Side-chain changes in a nanobody designed against a nuclease family protein

The target is a nuclease family protein from Alphaproteobacteria, or possibly one domain of it.

Target sequence: MTFLFIFFAAQLSCSPSVTDGDTIRCGEERIRLLGIDAPEMGGKCRPGRVCVAGDPKASKANLVRLMKVGPYKIERVGTDRYGRTLALVTAGGVDVGCAQLKAGQAVYVAKWDKGGRVRKACGL

Starting nanobody, numbered sequentially along the chain: QVQLQESGGGLVQPGGSLRLSCAASGSTSSIIFMGWYRQPPGKQREWVATIWSGGITSYADSVKGRFAISRDNAKNTVYLQMNDLKPEDTAVYYCNAFLVKGDSWGQGTQVTVSS

Every structure described here, and every gain or loss, is a computational estimate rather than a measurement.

1. The change F33L, in the binder's CDR1, scores far below the starting design. The phenylalanine lies against target L66, in a helix, and target V94, in a loop. With leucine, the complex cannot be modelled reliably. Leucine is also hydrophobic, so the result suggests that this spot needs the size or flat shape of the ring as well.

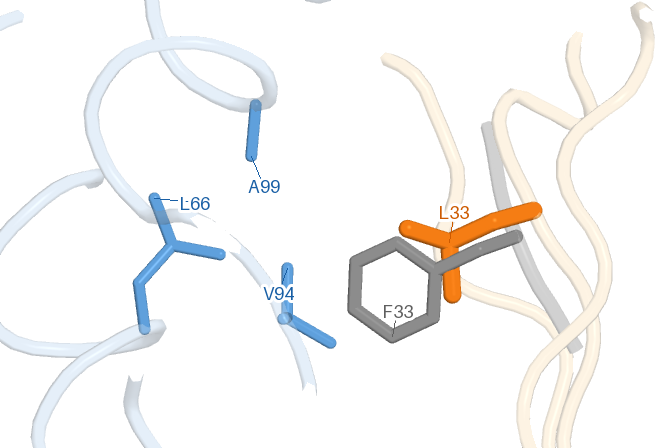
F33L with target L66, V94 and A99, showing the old side chain in gray, the new one in orange and target residues in blue. The close-ups each come from a single predicted structure, whose polar contacts are dashed; a bond that most other predictions lack is treated as absent in the text.

2. V100D, in CDR3, is predicted to impair binding. The valine's backbone forms a hydrogen bond with target R65; the aspartate lacks that bond and rests against target A103. An alanine offers nothing to compensate a carboxylate for lost water, which may explain the cost. The starting sequence remains the working design.

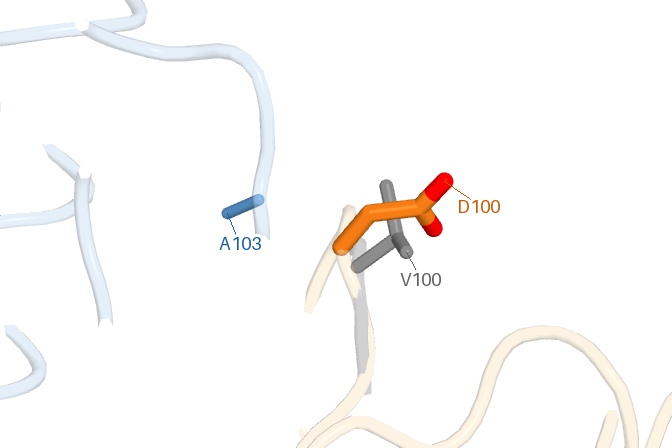
V100D beside target A103.

3. With W52N in CDR2, the variant scores far below the working design. The tryptophan covers target V94, C98, A99 and K102, reaching from the loop to the neighbouring helix. Asparagine gives no dependable model of the complex, plausibly because a small polar amide cannot replace so broad a nonpolar surface.

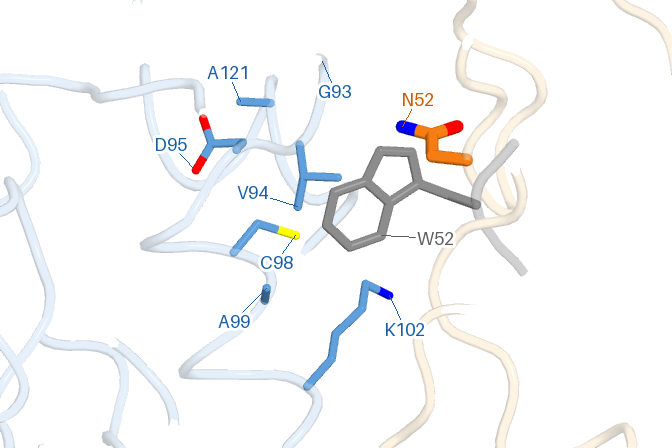
W52N with target V94, C98, A99, K102 and nearby residues.

4. I56K + G102Y, in CDR2 and CDR3 respectively, is predicted to improve binding. Binder residue 56 only grazes target A121, as isoleucine or as lysine, and the tyrosine keeps the glycine's backbone hydrogen bond to target R65. The differences lie elsewhere: binder F98 gains contact with target N62 and binder V100 with target A103, while binder T50 loses its packing against target V94. CDR3 may be settling more closely onto the helices, but neither change can be credited alone. Both are carried into the working design.

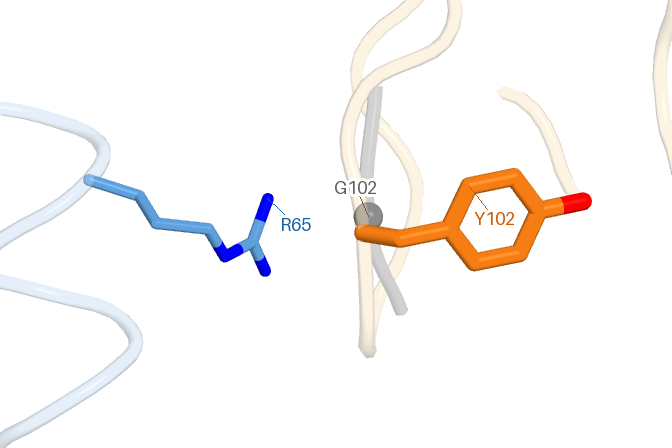
G102Y beside target R65.

5. A large drop in predicted binding follows F98M, in CDR3. The phenylalanine lies along one face of a target helix, touching N62, R65 and L66. Methionine keeps R65 and L66 but no longer meets N62. A flexible, narrower chain probably covers this face less well than a rigid ring.

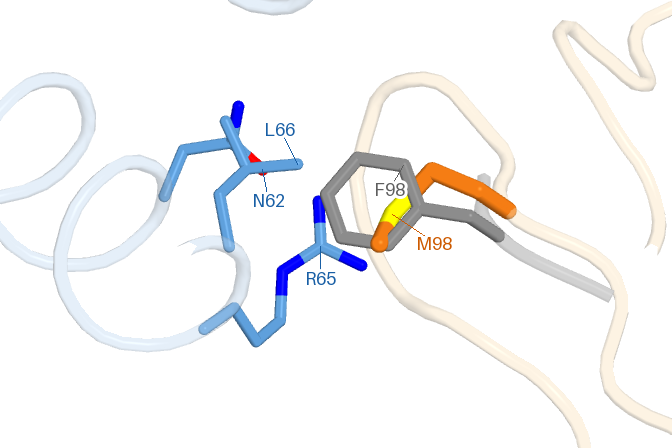
F98M with target N62, R65 and L66.

6. F33M + F98Y scores below the working design. Methionine at binder position 33 retains target V94 but gives up target L66. The tyrosine stays against target R65 and L66, adds target A99 and forms a hydrogen bond with target N62, while binder T50 loses its bond to the backbone of target G92. The new contacts do not yield a net gain, although the pairing leaves open whether tyrosine alone would be tolerated.

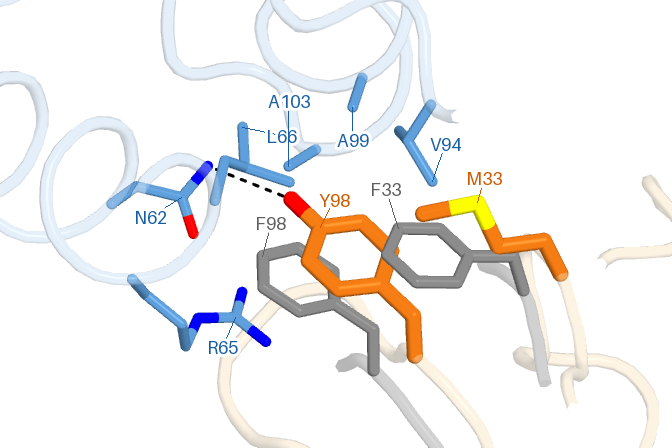
F98Y and F33M with target N62, R65, L66, V94, A99 and A103.

7. I32W, in CDR1, is predicted to impair binding severely. The isoleucine sits against K102 and A103 on a target helix, and with tryptophan no reliable binding arrangement emerges. The likely difficulty is bulk, since a space that suits isoleucine may not admit an indole ring.

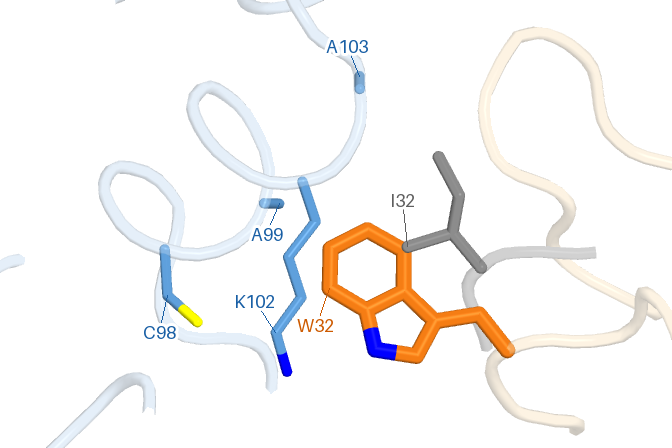
I32W with target C98, A99, K102 and A103.

8. The CDR2 change S58Q scores below the working design. Like serine, glutamine forms a hydrogen bond with the backbone of target G93, but binder T50 loses its bond to the adjacent target G92. The longer side chain may shift how CDR2 meets this loop, and it has more freedom to lose on binding while making no additional contact.

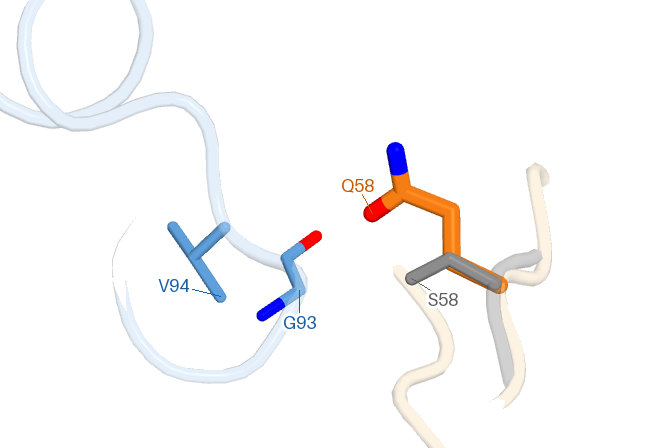
S58Q beside target G93 and V94.

9. Together, W52Y + L99V put the variant far below the working design. The tyrosine keeps target V94 and forms a hydrogen bond with the backbone of target D95, but loses the tryptophan's contacts with target A99 and K102. In CDR3, valine preserves the leucine's backbone bond to target R65. Reduced coverage of the helix is the more visible explanation and agrees with W52N, though a cost from L99V cannot be excluded.

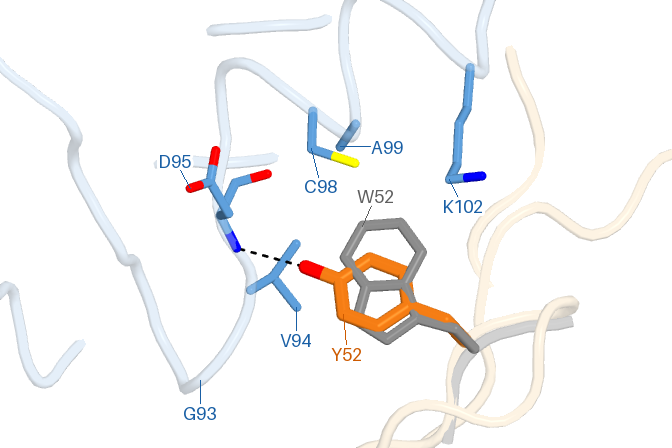
W52Y with target V94, D95, A99, K102 and nearby residues.

10. F33W is predicted to impair binding greatly. Enlarging the ring that touches target L66 and V94 leaves the binder without a trustworthy placement. Taken with F33L, this suggests a closely fitted space in which neither hydrophobicity nor aromatic character is enough, and size must match too.

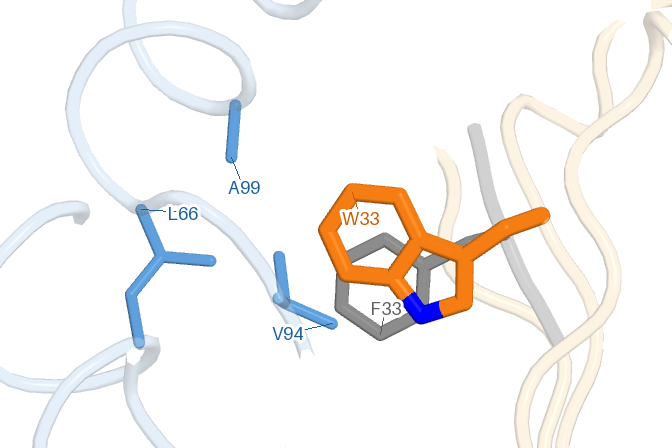
F33W with target L66, V94 and A99.

11. I32D also scores far below the working design. An aspartate near target K102 might seem to offer a salt bridge, but the complex is too uncertain to show one. The isoleucine probably uses the hydrocarbon part of that lysine, together with the methyl group of target A103, and a short charged side chain would suit neither.

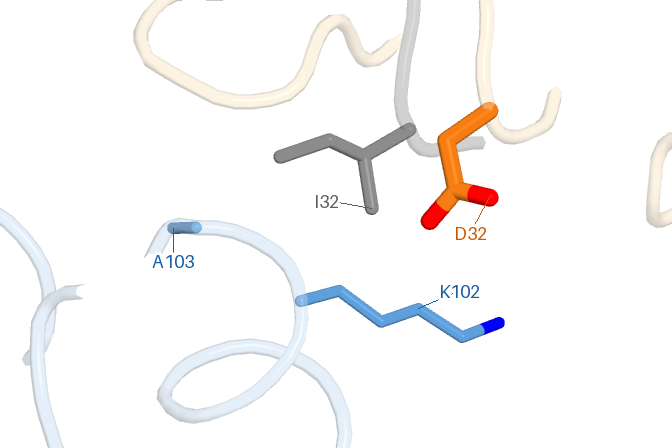
I32D beside target K102 and A103.

12. Predicted binding weakens with S58Y + L99I. The tyrosine leans against target G93 in place of the serine's hydrogen bond to its backbone, while isoleucine maintains the backbone bond from binder position 99 to target R65. As with S58Q, a larger residue may fit poorly beside the glycine loop, but the effects of these changes cannot be separated.

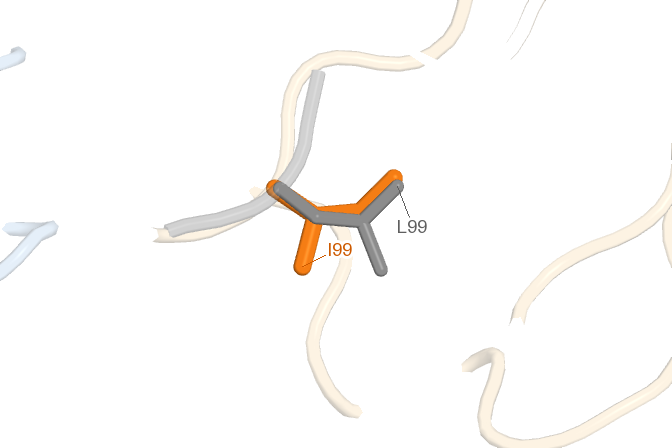
L99I, with no target residue close enough to be drawn.

13. F33Q falls far below the working design in score, and no credible complex is obtained. Glutamine would bring a polar amide to the nonpolar side chains of target L66 and V94, which cannot satisfy its hydrogen bonds. It thus appears to lack both the chemistry and the shape that phenylalanine supplies.

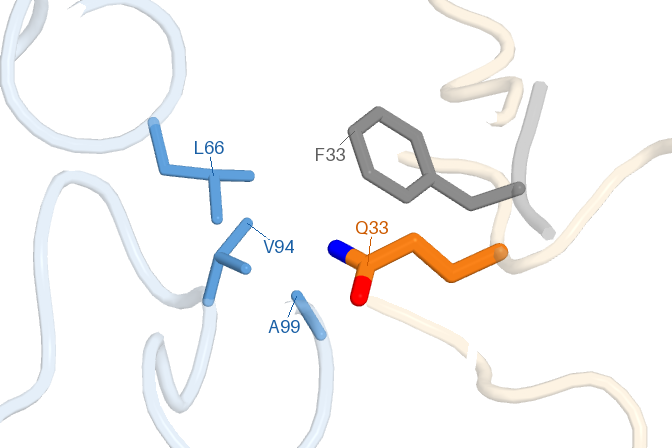
F33Q with target L66, V94 and A99.

14. D103G, in CDR3, is predicted to impair binding substantially. The aspartate forms a salt bridge with target R65, whereas glycine makes only marginal contact with it. Because the CDR3 backbone also bonds to this arginine, the carboxylate may help hold it in position for the rest of the loop. Added flexibility from glycine could contribute to the loss.

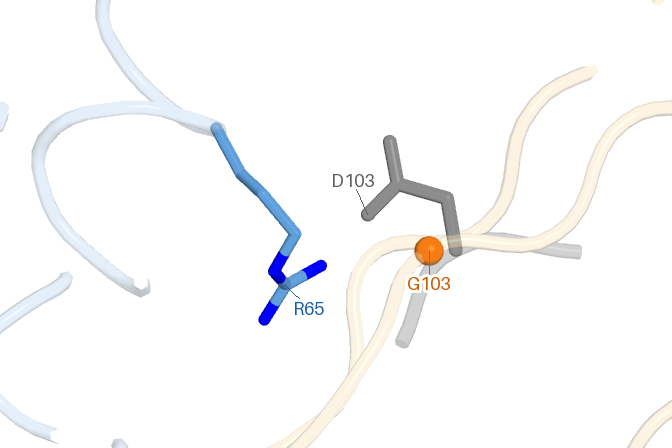
D103G beside target R65.

15. K101G, also in CDR3, scores above the working design and is carried forward. The lysine only brushes target R65, and the glycine is similarly peripheral to target N62 and R65. Binder T50 regains contact with target V94, while binder V100 loses its backbone bond to target R65. These contacts do not clearly explain the gain. Removing a positive charge near the arginine may help, as may glycine's freedom to adopt a tight turn.

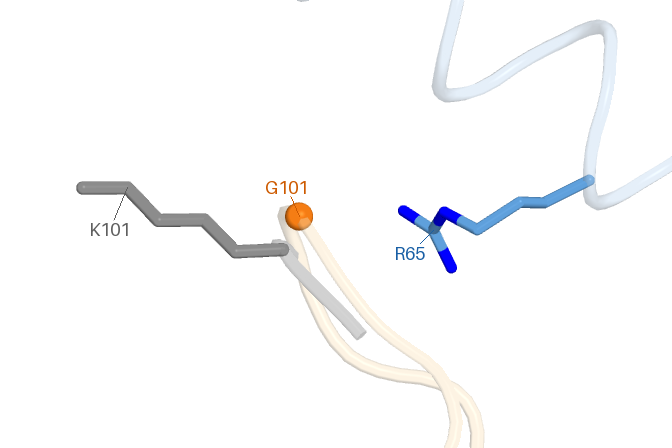
K101G beside target R65.

16. T50V, in CDR2, is predicted to improve binding and joins the working design. Valine has nearly the shape of threonine, with a methyl group in place of the hydroxyl. It gives up the hydrogen bond to the backbone of target G92 and keeps the contact with target V94, while binder K56 gains a hydrogen bond to the backbone of target A121. A fully nonpolar neighbour seems to suit V94, and the G92 bond from this position appears dispensable.

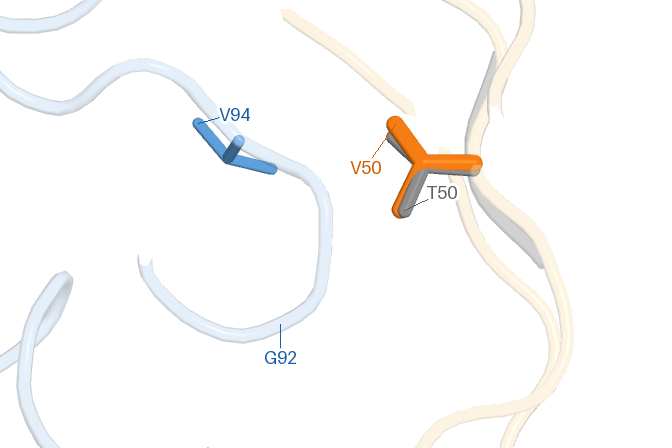
T50V beside target G92 and V94.

17. The pair F33V + F98T scores far below the working design. The new valine touches target V94 but not L66, and the threonine scarcely reaches target L66, abandoning N62 and R65. Binder S58 also loses its bond to target G93. A new backbone bond from binder G101 to target N62 and added packing of binder D103 against target R65 do not compensate. Removing both rings probably leaves L66 poorly covered, though each change's share is unknown.

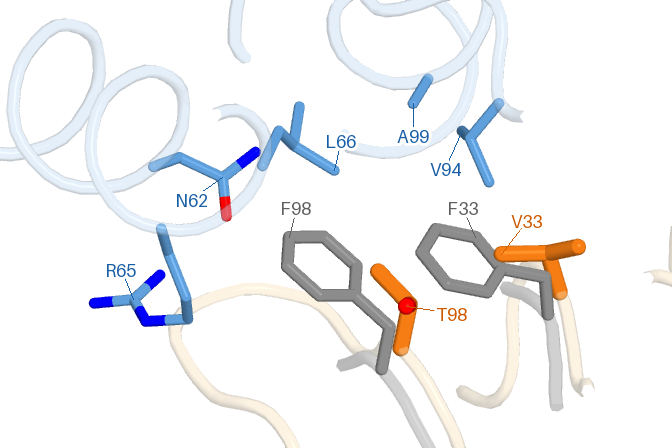
F98T and F33V with target N62, R65, L66, V94 and A99.

18. V50T + F98L is predicted to impair binding sharply. The restored threonine still touches target V94, but leucine retains only L66 of the phenylalanine's target partners. Target R65 gains a bond to the backbone of binder G101, yet loses its bond to binder L99 and its salt bridge with binder D103. Undoing T50V should account for part of the drop; the rearrangement suggests that the F98 ring also helps position the arginine.

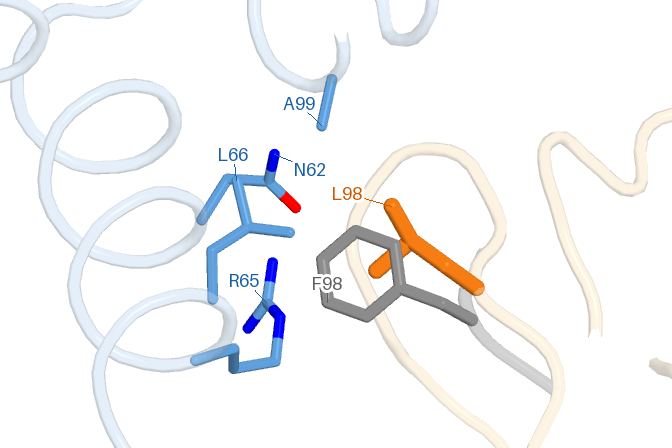
F98L with target N62, R65, L66 and A99.

19. V50T + F98K scores far below the working design, and the binder can no longer be placed with confidence. Besides undoing the favorable valine, this variant puts a positive charge where the ring met target N62, R65 and L66. Repulsion from the arginine and poor coverage of the leucine are plausible causes, although no reliable contacts are available to support them.

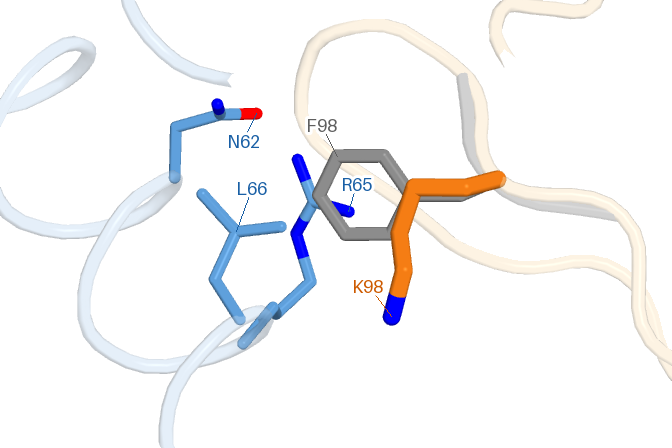
F98K with target N62, R65 and L66, the variant being laid onto the earlier design's pose.

The best design overall is variant 16, which carries T50V + I56K + K101G + G102Y. It scores far above the starting design, and its interface is predicted with confidence.

Final sequence: QVQLQESGGGLVQPGGSLRLSCAASGSTSSIIFMGWYRQPPGKQREWVAVIWSGGKTSYADSVKGRFAISRDNAKNTVYLQMNDLKPEDTAVYYCNAFLVGYDSWGQGTQVTVSS

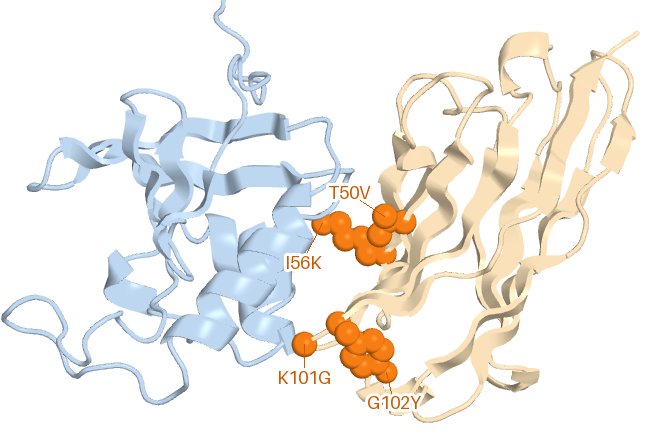
The whole final complex, with the target in pale blue, the binder in pale orange and side chains that differ from the start as orange spheres.

Against this target, the predictions favor closely fitted nonpolar side chains over the patch formed by its L66, V94 and the helix from C98 to A103. On the binder, that means phenylalanine at 33 and 98, tryptophan at 52, isoleucine at 32 and valine at 50. Smaller or polar replacements for the rings fare poorly, as does extra bulk at 32 or 33, while tyrosine at 98 remains untested alone. The binder's framework residues Y37 and W47 meet the target loops at V69 and at G92 and G93, respectively, but are not varied.

The main polar anchor is target R65. The predictions favor an aspartate at binder position 103 to pair with it, supported by backbone hydrogen bonds from binder residues 99 and 102, with glycine rather than lysine at 101. At binder position 58 they favor the small serine, bonded to the backbone of target G93. Binder K56 and Y102 are supported only as a pair. The changes to avoid are acidic residues at binder positions 32 and 100, probably positive charges close to target R65, and any exchange that gives up broad ring contact for a hydrogen bond.